A binder for this site on the N-terminal domain of a Lysobacter resolvase has to satisfy two kinds of surface at once. Proline-rich loops mix acidic and basic side chains, which need polar partners if they are to give up water, while the neighboring strands present hydrocarbon.

The target sequence is: MDPFIIPPTDPREPLRIAMYCQTLWADTDFIGYQKTVITDTLRRCADVPPVLSTYIDNGYCANTQIRPDFQRLLLDVAARKIDVIAVCDWGRLATTDADMGQLLRFFYQHDTLVIECKTTPARLVLLAA

The starting binder, a nanobody, is: QVQLVESGGGLVQSGDSLRLSCTASGRTFIILYIGWYRQAPGKRRELVADISKRGSTKYADSVKGRFTISRDNTKDTVYLQMNSLKPEDTAVYYCNAKLFMSPEDYWGKGTQVTVSS

Predicted complex (target, then binder):
């Protein structure tokens, strides 16, 4: 009944993945869509099932710091609890390239990488040159 | 793509030590595990040791207590310290990396380790 559970192939140290979902206006269907896109992507990565933690800001603008679960995510990244942040697209995290660059530098400083899951295959989000 | 380059192999006597290194380049992906496999002639390739992104280590039973895997502060280079070498450790040692969201492992070209009795 839980199709999102990927069987472990090496239980020693599963990847700790933060699923982050965000909408500008409250929209549980769009949050559900983002969850589905992310979890379908992670299911296809069957070699090592991740430990998945969920962060949701339903009805908060991505260009503000007033996003409760985003702030919780930043704290967990700073505490080195997160290996990968999975989003449907990077616009969930920031609205400008400059803001995204700042976030990516912070994430990389804490050994945390970001993937976009709406593409097939999923894309690692890199700092622009 | 990730490129893996090994070094440190050679011919030594039983009881000697060697240190292998593997350097990963071509940064684009998340390395879940990086480490060493070995293959002696006529045998299957076997895991020797690996180290995870968070530093957890795993060793083959045959090398526990004699070999130590570690990585440098930059996380680009992995070391295998091989102490108390035995003739049965003779093999080609391959660096291997398992990447998140990659269907295939990445392999180095291998480095020969030969332990004479």

Residues are numbered sequentially along each chain, without antibody conventions. All structures and binding outcomes here are computer predictions, not measurements. Every replacement is in the binder, and each mutant is built from and compared with the working design, the best so far.

Replacing R with G at position 54, in CDR2, is predicted to be deleterious. The arginine forms a salt bridge with target E13 and a hydrogen bond to the backbone of target P14. Glycine has no side chain for either task, and the mutant has no reliable docking arrangement, suggesting that R54 helps anchor the loop.

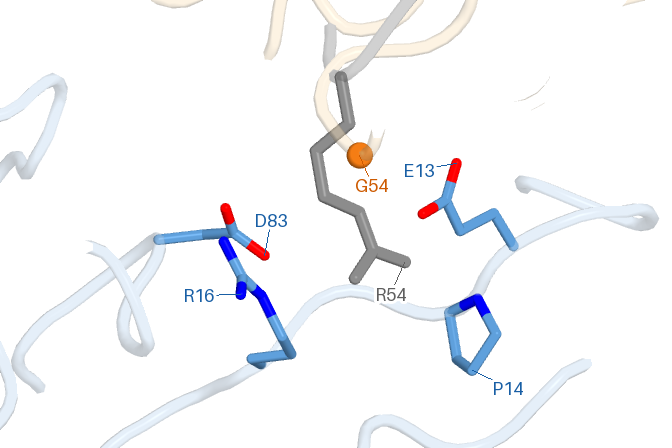
R to G at position 54, near target E13, P14, R16 and D83, with the old side chain gray, the new orange and target residues blue. Throughout, dashed lines are the polar contacts of just the one model drawn; some don't hold up in repeat predictions, and the text doesn't count them.

A mutant with R to Y at position 54 and S to T at position 56 is predicted to bind worse. S56 only grazes the target, so the likelier cause is the loss of arginine's charge, which tyrosine cannot supply. Again the model cannot place the binder with confidence.

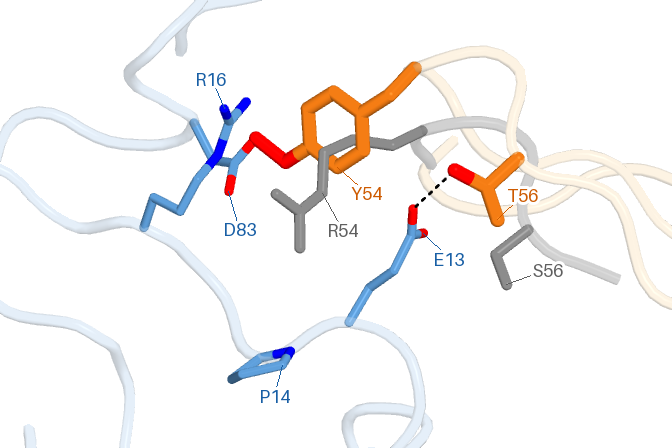
R to Y at position 54 and S to T at position 56, near target E13, P14, R16 and D83.

K to Y at position 58, also in CDR2, is predicted to be neutral. It removes a positive charge beside target R12, but also most of the contact with that residue, and binder K53 stops packing against target D83. These effects may cancel. The starting sequence remains the working design.

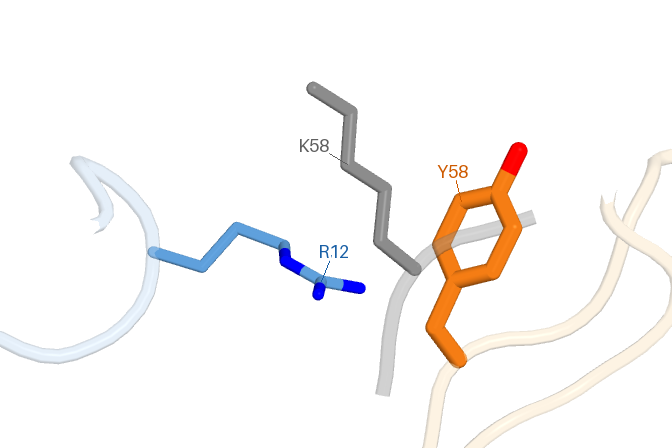
K to Y at position 58, beside target R12.

Combining Y to N at position 33 with S to A at position 52 is predicted to be strongly beneficial. In CDR1, a ring lying against target D10 and R12 gives way to a compact amide that hydrogen-bonds to D10. In CDR2, alanine rests against target E13, where serine made a hydrogen bond.

The binder shifts: its G55 backbone bonds to E13, its F29 reaches target Y108 and L126, and its R54 exchanges E13 for target D83 as a salt-bridge partner. Smaller side chains may permit this seating, though neither replacement can be credited alone. This becomes the working design.

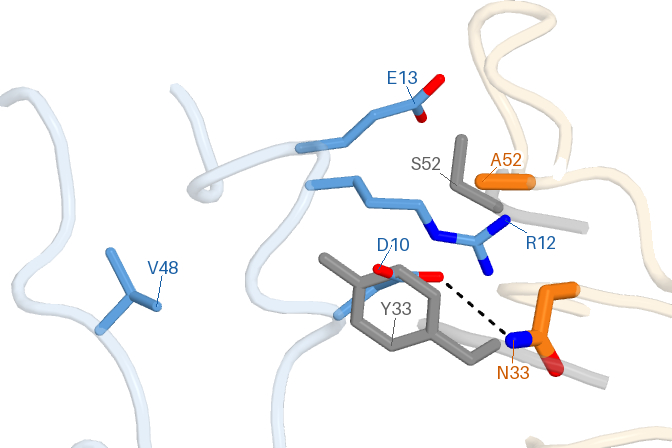
Y to N at position 33 and S to A at position 52, with target D10, R12 and E13.

With R to L at position 27, A to G at position 52 and R to P at position 54, predicted binding is far worse. No dependable complex emerges. The old residues touched target L126, E13 and D83, respectively. Proline is particularly suspect, since it lacks both arginine's charge and a backbone NH.

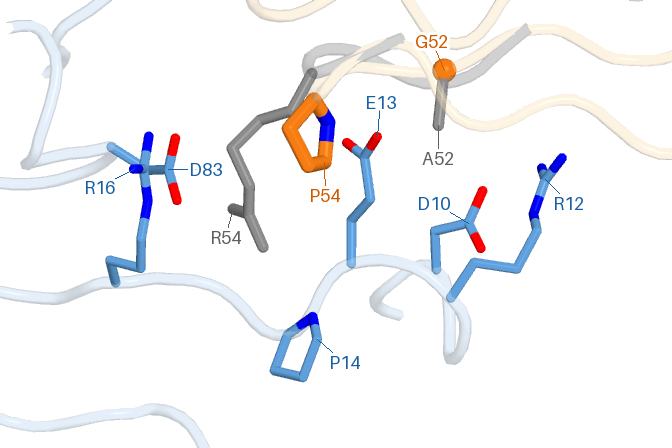
R to P at position 54 and A to G at position 52, overlaid on the earlier pose near target E13, P14 and D83.

R to K at position 54, T to S at position 57 and M to L at position 101 are together predicted to be severely deleterious. The binder's placement becomes uncertain. Lysine keeps the charge but lacks arginine's broad hydrogen-bonding group, while branched leucine may fit poorly where CDR3's methionine lay against target I115, A122 and R123.

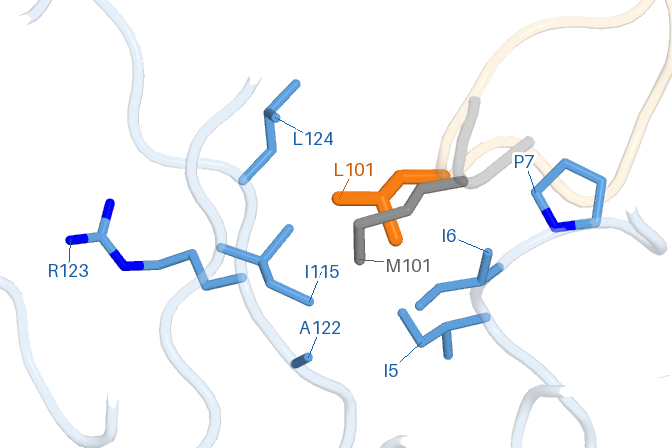
M to L at position 101, near target I115, A122 and R123.

The mutant carrying F to Y at position 29, A to T at position 52 and K to R at position 53 is predicted to bind worse. Tyrosine hydrogen-bonds to the backbone of target L127, and threonine to target E13. However, binder positions 53 and 54 lose their salt bridges to target D83, and G55 loses its bond to E13. The new bonds apparently do not compensate.

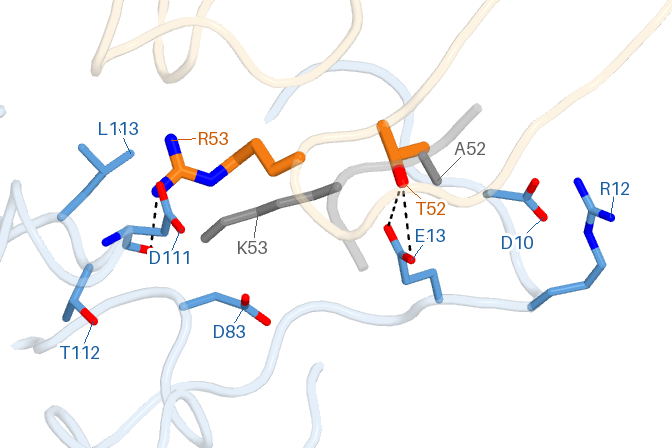
K to R at position 53 and A to T at position 52, with target E13, D83 and D111.

Predicted binding also falls with F to W at position 29, L to I at position 99 and M to Y at position 101. Phenylalanine lay against target Y108, L113 and L126, whereas tryptophan merely brushes L113. Y101 moves to target F4 and L124, and position 99 has little contact either way. The larger rings may not fit the original surfaces.

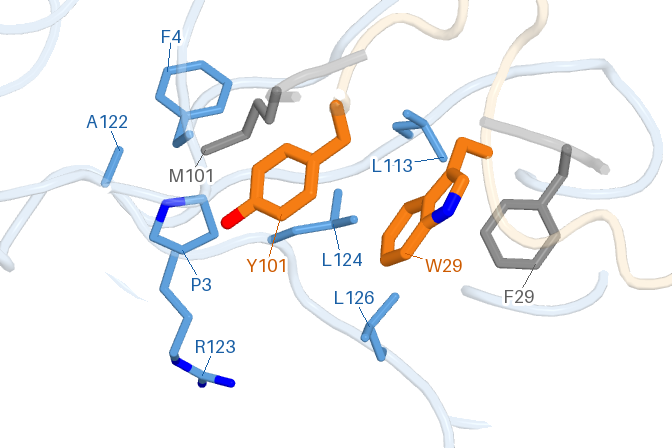
M to Y at position 101 and F to W at position 29, with target F4, L113, L124 and L126.

Pairing A to S at position 52 with M to L at position 101 is predicted to weaken binding greatly. No well-defined complex remains. Serine restores a hydroxyl beside target E13, and leucine alters the side chain facing target I115. Both mutants containing L101 have lost their docking, but neither isolates it.

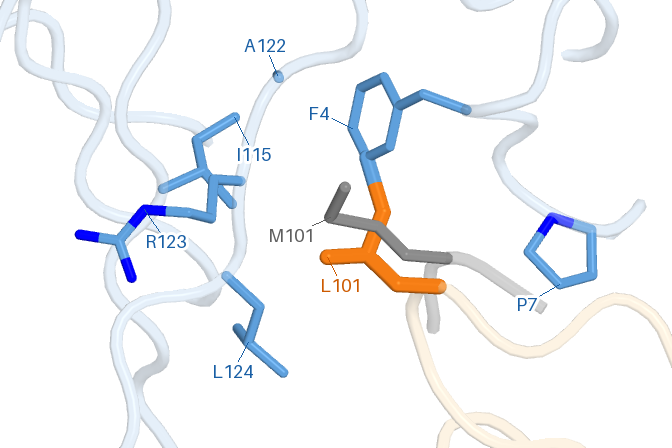
M to L at position 101, shown with target P7, I115 and L124.

A mutant with R to I at position 54, S to Y at position 56 and F to M at position 100 is predicted to bind far worse. Its orientation is unresolved. Isoleucine cannot pair with target D83, and tyrosine may crowd the spot where serine now hydrogen-bonds to target E13. These changes obscure any effect of methionine near target L15 and L113.

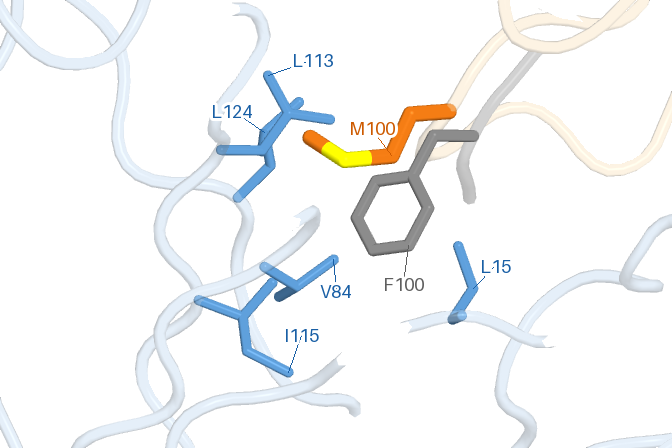
F to M at position 100, overlaid on the earlier pose near target L15, V84, L113, I115 and L124.

A to T at position 52 with M to F at position 101 is predicted to be deleterious. F101 keeps contact with target I115, and T52 hydrogen-bonds to target E13. As in the earlier T52 mutant, binder G55 loses its bond to E13 and R54 its bridge to target D83, suggesting that threonine disturbs CDR2.

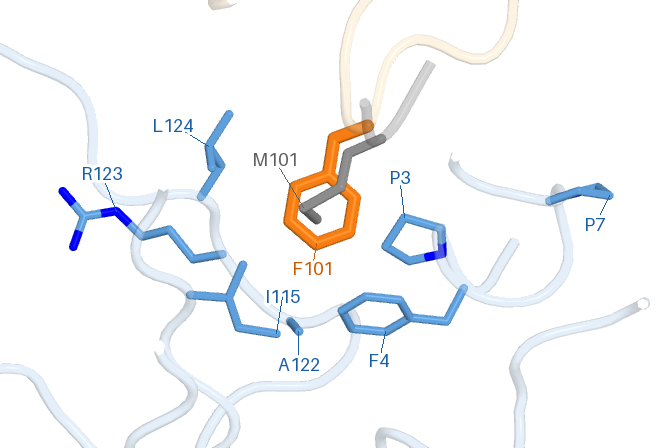
M to F at position 101, with target F4, I115 and L124.

F to V at position 100, in CDR3, is predicted to improve binding. Phenylalanine spanned target L15, V84, L113, I115 and L124; valine retains only L113. Meanwhile, binder T28 takes over packing against target Y108 and L126 from F29, and R27 reaches target A129. The local contacts do not explain the gain, though reduced bulk may let the binder settle differently. This is the new working design.

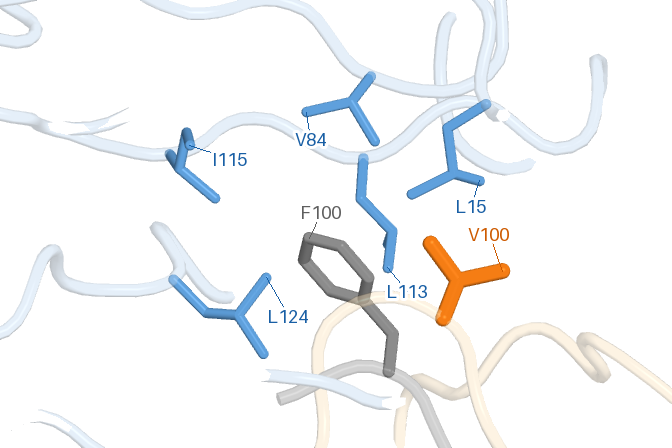
F to V at position 100, among target L15, V84, L113, I115 and L124.

Together, N to T at position 33 and K to R at position 53 are predicted to make binding worse. Threonine preserves the hydrogen bond to target D10, and arginine the salt bridge to target D83. Position 53 no longer packs against D83 or target D111, however, and other contacts loosen, so matching the polar chemistry seems insufficient.

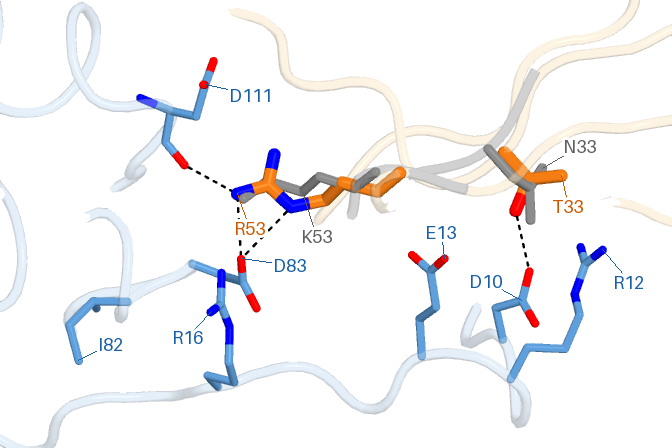
K to R at position 53 and N to T at position 33, with target D10, D83 and D111.

A large predicted loss follows F to L at position 29, R to I at position 54 and T to I at position 57. F29 bonded to target Y108 through its backbone, and T57 scarcely met the target. Removing R54's polar contacts is the likeliest cause: as with every replacement there, no convincing complex is found.

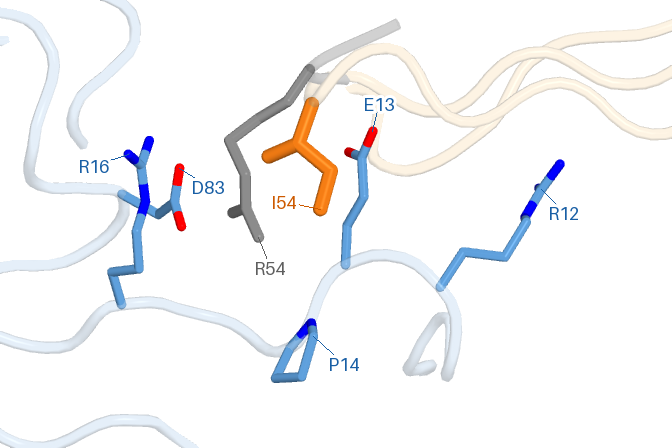
R to I at position 54, overlaid on the earlier pose near target E13, P14 and D83.

L to F at position 32 with D to Q at position 50 is predicted to be highly deleterious. Leucine lay along target P8, T9 and D10, while phenylalanine meets T9 and L15. Uncharged glutamine loses aspartate's salt bridge to target R12 and finds no lasting partner. Either change could be responsible.

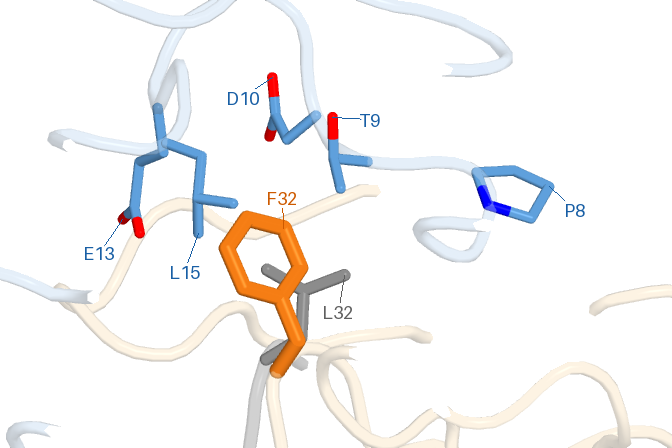
L to F at position 32, with target P8, T9, D10 and L15.

The mutant with T to Y at position 28, K to R at position 58 and V to I at position 100 is predicted to bind better. Y28 packs against target L126 and L127, leaving Y108. I100 keeps target L113 and regains L15. R58 places a like charge near target R12, so the hydrophobic contacts are the more plausible source of the gain. All three replacements enter the working design.

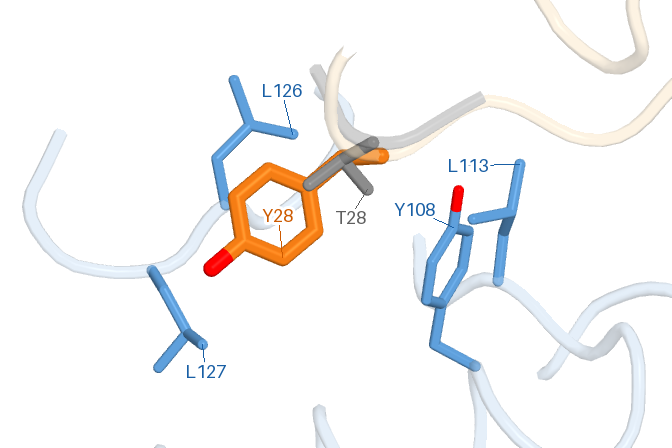
T to Y at position 28, with target Y108, L126 and L127.

Replacing R with G at position 58 and I with R at position 100 is predicted to make binding much worse. Glycine removes the like charge near target R12, and R100 gains a salt bridge to target D83. Yet contact with target L15 disappears, and CDR1 loses packing against target Y108 and L126. A charge may be costly on this hydrophobic patch, even when paired.

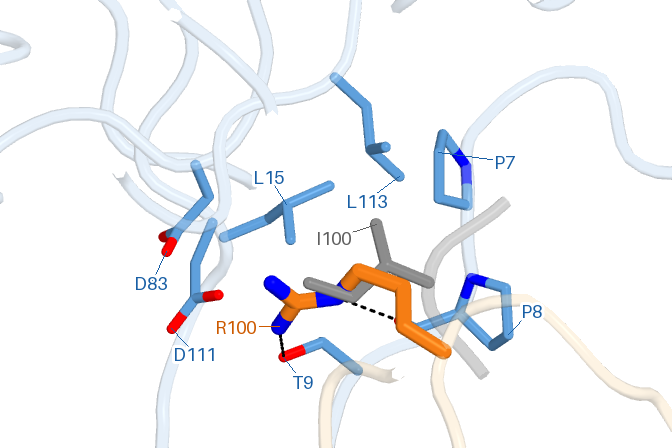
I to R at position 100, with target P7, L15, D83 and L113.

I to V at position 30, in CDR1, leaves predicted binding essentially unchanged. The shorter side chain loses target T112 but still meets Y108, D111 and L113, apparently enough to do the same job. The working design keeps isoleucine.

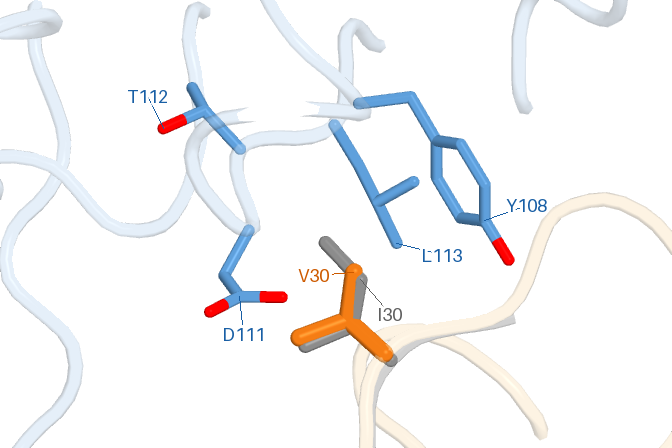
I to V at position 30, with target Y108, D111, T112 and L113.

The best design overall carries Y28, N33, A52, R58 and I100. It has a confidently modelled interface and is predicted to bind far better than the starting nanobody.

Its sequence is: QVQLVESGGGLVQSGDSLRLSCTASGRYFIILNIGWYRQAPGKRRELVADIAKRGSTRYADSVKGRFTISRDNTKDTVYLQMNSLKPEDTAVYYCNAKLIMSPEDYWGKGTQVTVSS

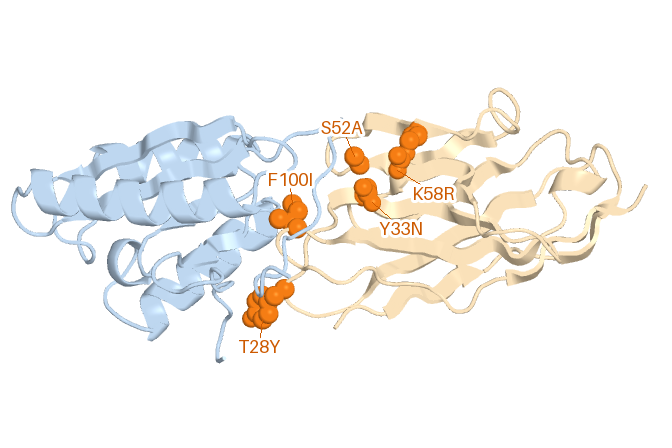
The final complex, with the target pale blue, the binder pale orange and side chains that differ from the start as orange spheres.

Against this target, the predictions favor a closely fitted polar CDR2 flanked by hydrophobic contacts. Binder K53 and R54 pair with target D83, D50 pairs with target R12, and the backbone from positions 53 to 56 hydrogen-bonds to target E13. Small residues suit positions 33 and 52, with asparagine bonding to target D10 and alanine resting against E13. On the nonpolar surface, the favored arrangement has Y28 against target L126 and L127, isoleucine or valine at position 30 and at position 100 against target L113, and flexible M101 against target I115. Position 58 appears more tolerant.

The predictions argue most clearly against removing R54. With less certainty, because these replacements came in combinations, they disfavor enlarging A52, exchanging K53 or M101, neutralizing D50 and putting a charge at position 100. An added hydrogen bond or salt bridge is not expected to help if it displaces the contacts around it.